# Side-chain swaps in a minibinder for 14 kDa phosphohistidine phosphatase

Target, 14 kDa phosphohistidine phosphatase: MAEADLAQIPDVDIDPDGVFKYVLIRVHSARDSNPDGQDCPSKEIVRGYKWAEYHADIYDKVSEEIQKKGFDCECLGGGRISHQSQEKKIHVYGYSMGFGRAQHSVSTEKIKAHYPNYEVTWADDGY

Starting minibinder: GPLSAEELVKLIRNLLYYFARRIPERRRRLRRRVLRLLRRAAARGATVDSVVVALARILGLPEAPFRRLVEAARRDDPPPQ

Structure prediction before any mutation:
């Protein structure tokens, strides 16, 4: 059993093309209940897939995988991603009915680090 | 048309996430009542109408806004205004 290292969980995993639902997830160690009163390490991750009919489809699947690795997580909201790989453009917008609007500026910073040659933009309108 | 069992479970799941977020923590007792109602509805295959009526009653609010909310949750779409 390994002490969980957040680095083993990729910051961004999104489908290469299309318009699809995404969620922003905070991941932290399973001991993040703070029995010692200390801040535990955490990070935000981006996950978006065409196969998902509901934002909760993504979160339930991803959170189960993360929890099996010894982490806890919570959904910070959702939206949509438009990924145009030929134009090297990603646009992050919308919100999730169940989870609310993700802070798209955070998602965009994560995506920019993963796709450094892309134009990555966001908006708080649409769905 | 009537919802399949799978569709009902997905609808209830979306409502569970919605209300867990929307009811503030200082109202823990109300939050628990709503979440318990929704989990029971999923377990016994409740109808959309019965969920709407029960939610409106617990929250002390008119049914019409909840009917629109439940339809939005069914499709994972924003509720209409």
């Amino acid at each position: 059993m390994a002490e969980a290292d957040l680095a083993q969980i990729p910051d961004v995993d999104i489908d290469p093309d299309g318009v699809f639902k995404y969620v922003l997830i905070r991941v932290h160690s399973a001991r993040d209940s703070n029995p010692d009163g200390q801040d535990c390490p955490s990070k935000e991750i981006v996950r978006g897939y065409k196969w998902a009919e509901y934002h909760a489809d993504i979160y339930d699947k991803v959170s189960e995988e993360i929890q099996k690795k010894g982490f806890d997580c919570e959904c910070l909201g959702g939206g949509r991603i438009s990924h145009q790989s030929q134009e090297k453009k990603i646009h992050v917008y919308g919100y999730s009915m169940g989870f609310g609007r993700a802070q798209h500026s955070v998602s965009t910073e994560k995506i920019k680090a993963h796709y450094p040659n892309y134009e990555v933009t966001w908006a708080d309108d649409g769905y | 048309g009537p919802l399949s069992a799978e569709e009902l479970v997905k609808l209830i799941r979306n409502l569970l996430y919605y209300f867990a977020r929307r009811i503030p923590e200082r109202r823990r007792r109300l939050r628990r009542r709503v979440l318990r109602l929704l989990r029971r509805a999923a377990a016994r295959g409740a109808t959309v109408d019965s969920v709407v009526v029960a939610l409106a009653r617990i929250l002390g609010l008119p049914e019409a806004p909840f009917r629109r909310l439940v339809e939005a949750a069914r499709r994972d779409d924003p509720p209409p205004q």

Every structure and binding outcome here comes from prediction, not measurement.

## Helices 2 and 4

Problem 1. Is a binder with L37M in helix 2 and P65T in helix 4 likely to gain or lose affinity?

Solution. It is predicted to gain a great deal. Neither position touches the target steadily, before or after. Elsewhere, binder D76 gains a backbone-to-backbone hydrogen bond with target M97, and binder D77 stops resting on target Y127. Replacing proline may let helix 4 settle differently, but neither swap is tested alone. This variant becomes the template, the best design so far, on which the next round builds.

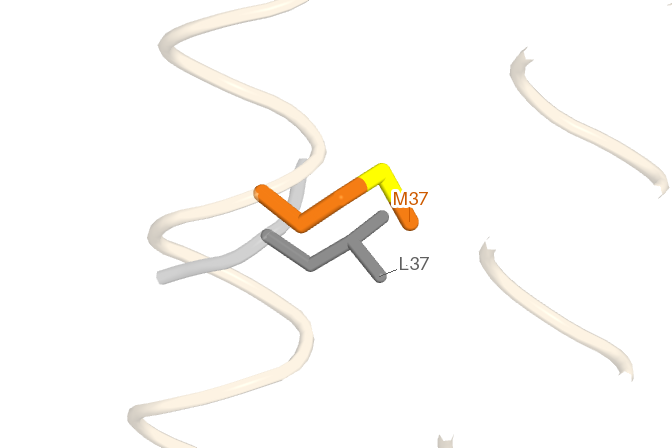
L37M, with no target residue near enough to draw; close-ups show the old side chain in gray, the new in orange and target residues in blue. Each close-up shows one of several predicted models, with close polar atoms joined by dashes; the description keeps to bonds found in a majority of the models.

## Helices 1 and 4

Problem 2. With L15G in helix 1 and L69K in helix 4, where does the binder stand relative to the template?

Solution. Far behind in predicted binding. In the template, L69 lies against target M97 and L15 grazes it, whereas the variant cannot be placed reliably. Glycine may loosen helix 1, and lysine brings a charge beside a nonpolar methionine. Either could be responsible.

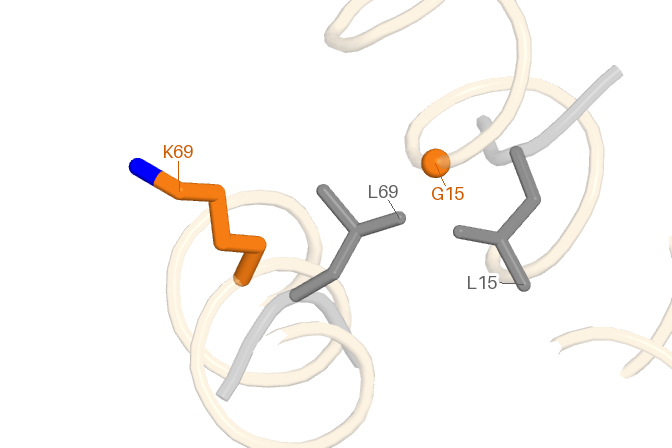
L69K and L15G, with the old binder overlaid on the new pose and no target residue in range.

Problem 3. Is there any binding benefit from Y17W in helix 1?

Solution. None: it is a large predicted liability. Binder Y17 nestles against target A56, Y59, G98 and F99 and hydrogen-bonds to target D60. With tryptophan, no dependable binding arrangement emerges. Its larger ring probably fits poorly, and it has no hydroxyl to offer D60.

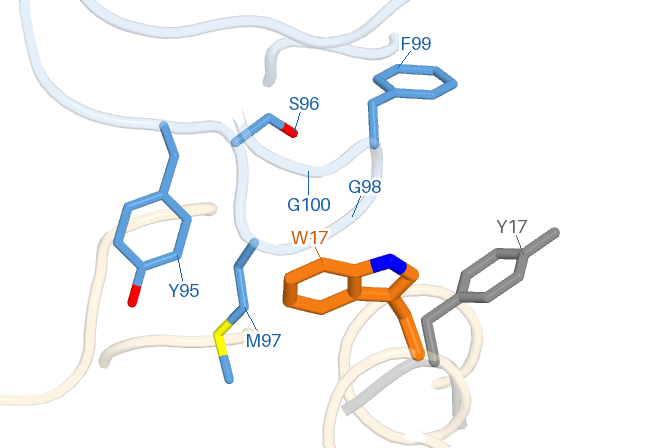
Y17W with target residues Y95 through G100, the old binder overlaid on the new pose.

## The loop after helix 4

Problem 4. Is the loop swap D77K harmful or helpful to the complex?

Solution. Harmful, by prediction. Binder D77 forms salt bridges with target K21 and R80 and leans on target H55. Lysine lies against target Y127 instead, and binder D76 loses its backbone bond to target M97. The positive residues that attract aspartate likely repel lysine, shifting the loop.

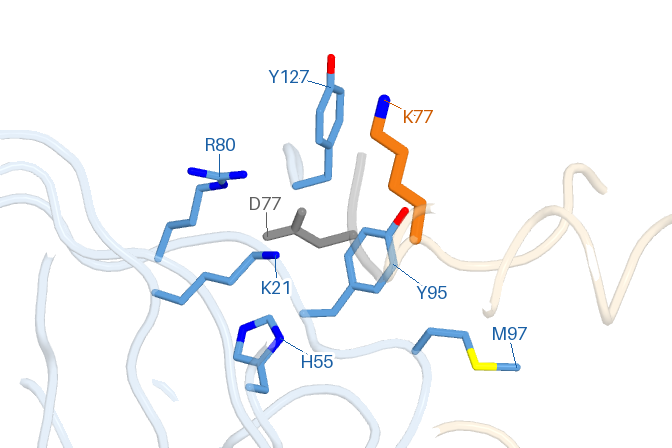
D77K with target K21, H55, R80, Y95, M97 and Y127.

Problem 5. What, in brief, is the binding consequence of D76F in the same loop?

Solution. Greatly reduced predicted binding. Binder D76 makes a salt bridge with target K21, sits against target Y54 and H55, and hydrogen-bonds to H55's side chain and backbone. Its own backbone bonds to that of target M97. The variant has no trustworthy placement, plausibly because phenylalanine supplies neither the charge nor the side-chain hydrogen bonds.

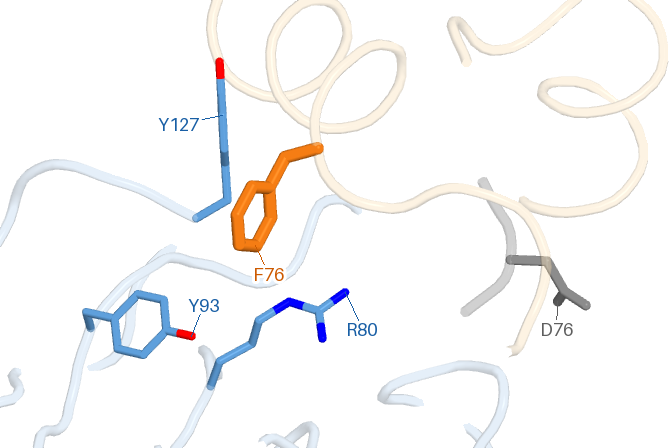
D76F with target R80, Y93 and Y127, the old binder overlaid on the new pose.

Problem 6. In what direction, if any, would D76R move binding?

Solution. Steeply downward, in the prediction, leaving the binder's position uncertain. Arginine is polar, but it is long and positive where aspartate pairs with target K21 and bonds to target H55. Together with D76F, this suggests that the site needs a compact, negative side chain.

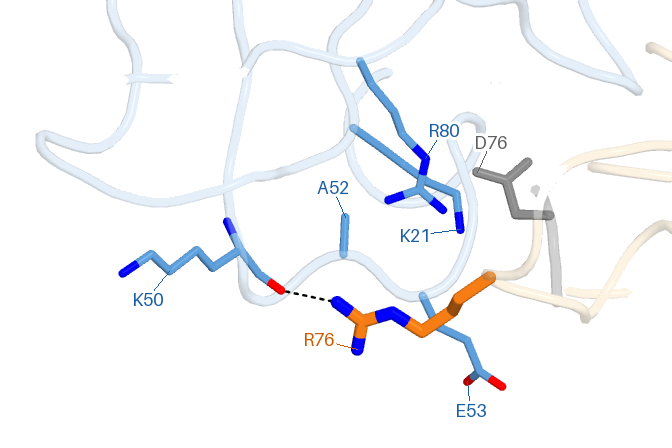
D76R with target K21, K50, A52, E53 and R80, the old binder overlaid on the new pose.

## Helix 1 and the loop that follows

Problem 7. Is a binder with N14T in helix 1 and R27D in the following loop likely to gain or lose affinity?

Solution. It is predicted to lose affinity. Binder N14 hydrogen-bonds to the backbone of target G98, while threonine touches target M97 instead. Position 27 has no lasting target contact in either form. Binder A72 also meets M97, and binder D77 gives up its salt bridge to target K21 while reaching target Y127. The lost polar bonds may outweigh the added packing, though the swaps' effects cannot be separated.

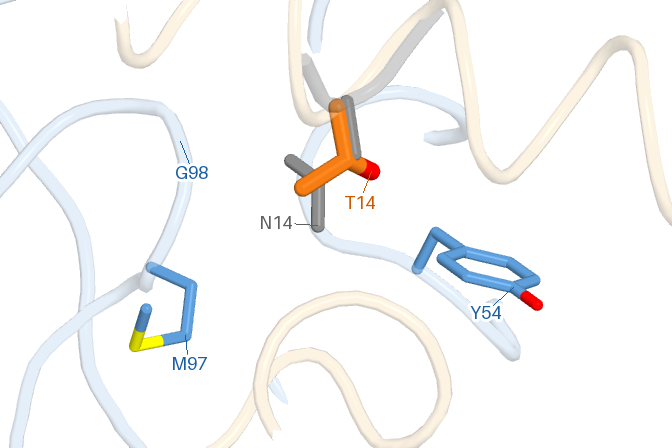
N14T with target Y54, M97 and G98.

Problem 8. Where does R13G, in helix 1, leave the binder relative to the template?

Solution. Far behind in modelled binding. Binder R13 lies along target A56 and D57 and forms salt bridges with D57 and D60 on that target helix. The glycine variant finds no convincing pose. Losing the charge pairing is a likely cause, and glycine's flexibility may also weaken the binder's helix.

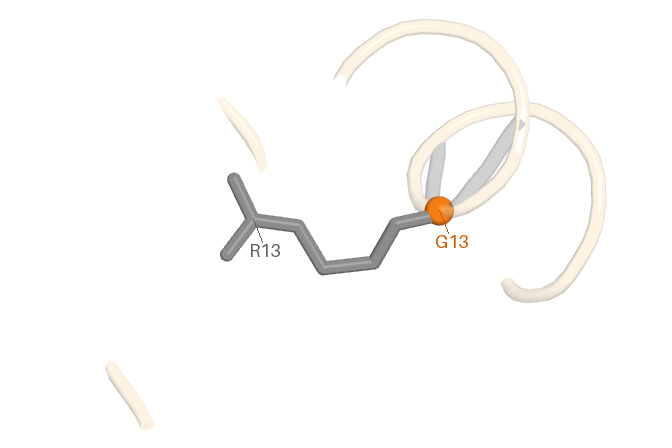
R13G, with the old binder overlaid on the new pose and no target residue near enough to show.

Problem 9. Does R21P, in helix 1, bring any binding benefit?

Solution. No, it carries a heavy predicted cost. Binder R21 hydrogen-bonds to the backbone of target M97, G98 and F99 and rests on F99. With proline, the complex is not reliably defined. Proline cannot donate these bonds and tends to disrupt helices, and both may matter.

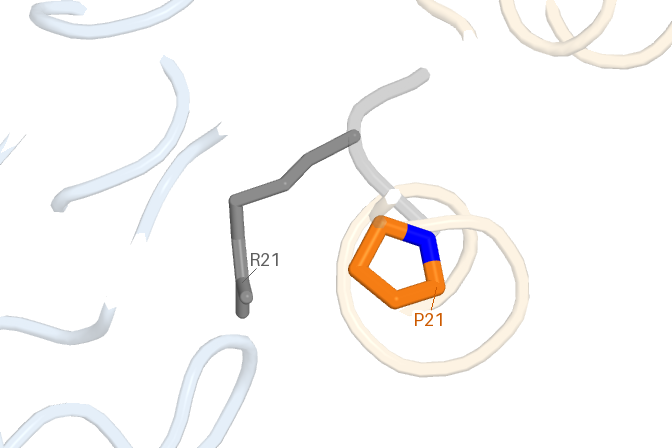
R21P, with the old binder overlaid on the new pose and no target residue in range.

Problem 10. Is L11I, in helix 1, harmful or helpful to the complex?

Solution. Helpful, by prediction. Neither leucine nor isoleucine keeps contact with the target, but binder N14 now presses against target M97. The branched side chain may adjust how helix 1 sits within the binder. L11I joins L37M and P65T in the new template.

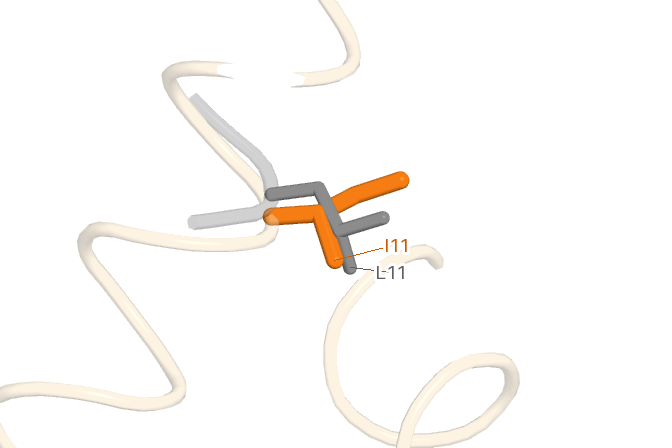
L11I, with no target residue close enough to draw.

## The loop after helix 4 and the interface helices

Problem 11. How would you summarise the binding consequence of the loop swaps D77E and P78A?

Solution. Reduced predicted binding. Glutamate keeps the charge of binder D77 yet loses its salt bridges to target K21 and R80 and its contact with H55, only brushing target Y95 and M97. Alanine preserves proline's contacts with target Y95 and Y127 and adds a hydrogen bond from its backbone to Y95. Binder D76 loses its backbone bond to M97. A longer acid or a more flexible loop could each explain the poorer fit.

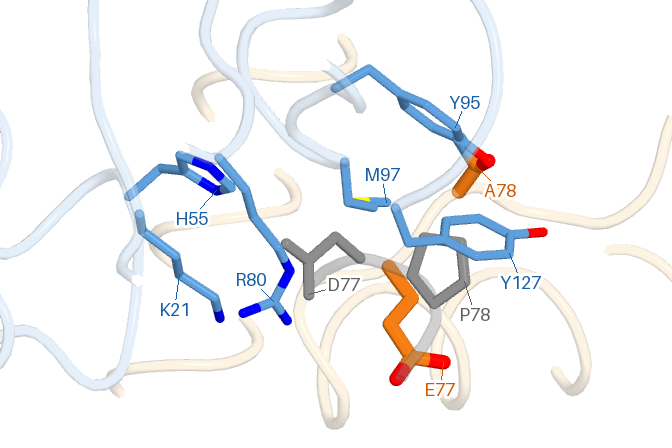
D77E and P78A with target K21, H55, R80, Y95, M97 and Y127.

Problem 12. Which way, if any, would N14H in helix 1 and P78A in the loop move binding?

Solution. Sharply downward, as computed. In the template, N14 touches target M97 and P78 lies against target Y95 and Y127. The variant's placement is unreliable. Since P78A still allows a defined complex in the previous round, suspicion falls on the bulkier histidine, although no variant isolates it.

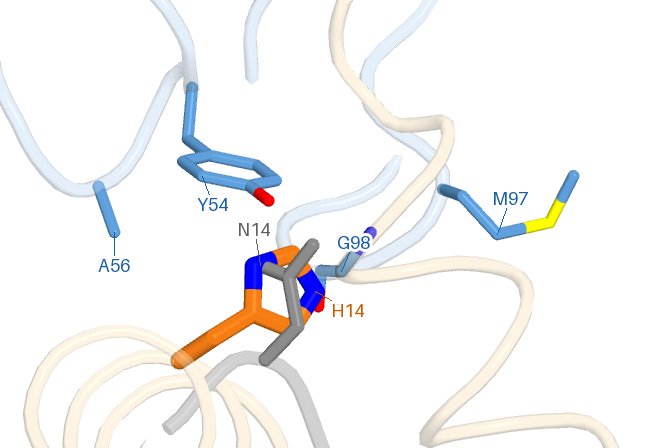
N14H with target Y54, A56, M97 and G98.

Problem 13. Is affinity likely to rise or fall with R13L in helix 1 and R74F in helix 4?

Solution. It is predicted to fall a long way, and no clear pose remains. Leucine cannot reproduce the salt bridges from binder R13 to target D57 and D60, a loss it shares with R13G. Binder R74 bonds to target Y54 through its backbone, so the contacts say little about what phenylalanine does there.

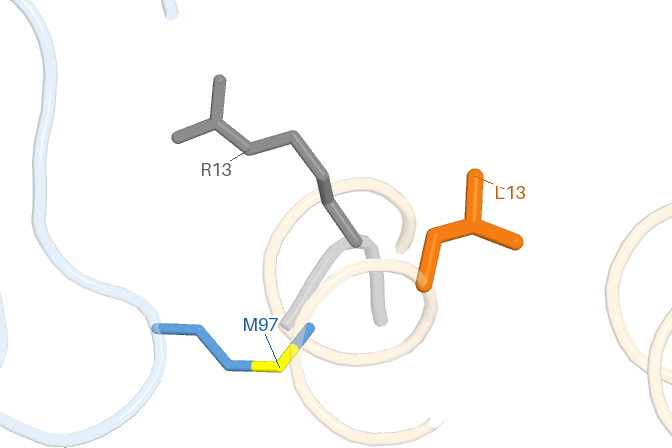
R13L with target M97, the old binder overlaid on the new pose.

Problem 14. Where does a binder with R21W in helix 1 and R74W in helix 4 stand against the template?

Solution. Far behind in expected binding, with no dependable placement. In this template, R21 lies against target G98 and F99 and hydrogen-bonds to their backbone. Tryptophan, like proline, probably cannot match arginine's reach and bonding. Added bulk at binder position 74 might also disturb the backbone bond to target Y54.

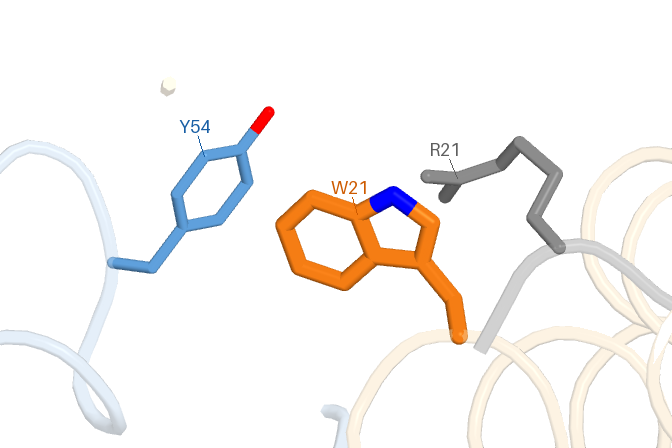
R21W with target Y54, the old binder overlaid on the new pose.

## Helix 1 at position 15

Problem 15. Is there any binding benefit from L15F?

Solution. None, and the predicted penalty is large. Binder L15 only skims target M97, yet the phenylalanine variant cannot be positioned with confidence. So faint a contact does not explain the result. The ring may crowd the binder's own packing.

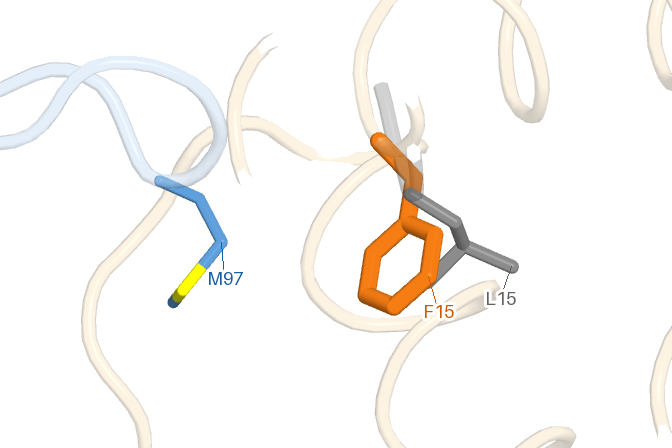
L15F with target M97.

Problem 16. Does L15V harm or help the complex?

Solution. It is predicted to do severe harm, again leaving the pose unresolved. Valine is nonpolar but shorter than leucine and less suited to helices. With larger and smaller replacements both faring badly, leucine's particular shape may support the binder surface facing target M97.

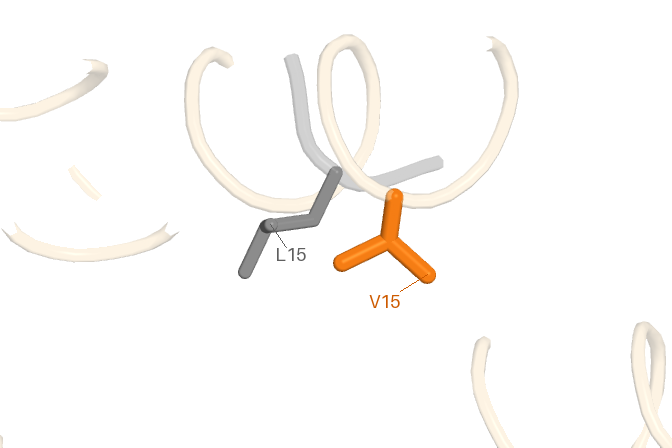
L15V, with the old binder overlaid on the new pose and no target residue in range.

## The whole interface

The best design is the template from round 10, carrying L11I, L37M and P65T. It ranks far above the start in predicted binding, and its interface is modelled with confidence.

Best design: GPLSAEELVKIIRNLLYYFARRIPERRRRLRRRVLRMLRRAAARGATVDSVVVALARILGLPEATFRRLVEAARRDDPPPQ

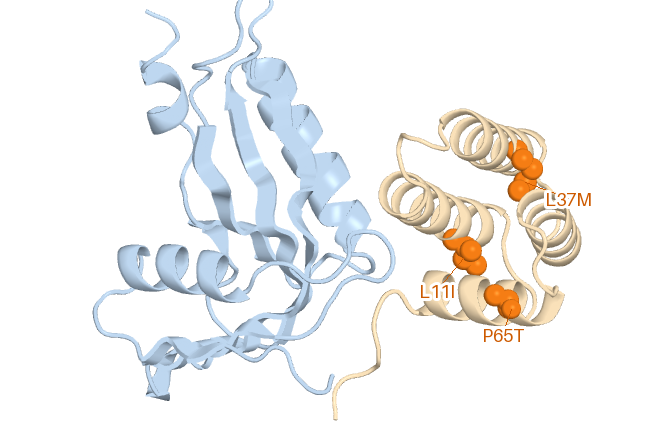
The final complex, with the target pale blue, the binder pale orange and side chains that differ from the start as orange spheres.

On binder helix 1, the predictions favor arginine at 13 for target D57 and D60, tyrosine at 17 for packing and a hydrogen bond to D60, and arginine at 21 for the backbone of target G98 and F99. Binder N14, Y18, L69 and A73 gather around target M97, which appears to suit uncharged neighbours, with leucine preferred at binder position 15. Binder K10 pairs with target E53, though no round tests it.

In the binder's loop, they favor short acids: D76 for target K21 and H55, and D77 for target K21 and R80. Beside them, binder P78 offers a nonpolar surface to target Y95 and Y127.

They argue against positive charge at binder positions 76 and 77, larger rings at 15, 17 or 76, and glycine or proline in place of the helix 1 arginines. The favored variants keep the contacting side chains and change only positions with no steady target contact.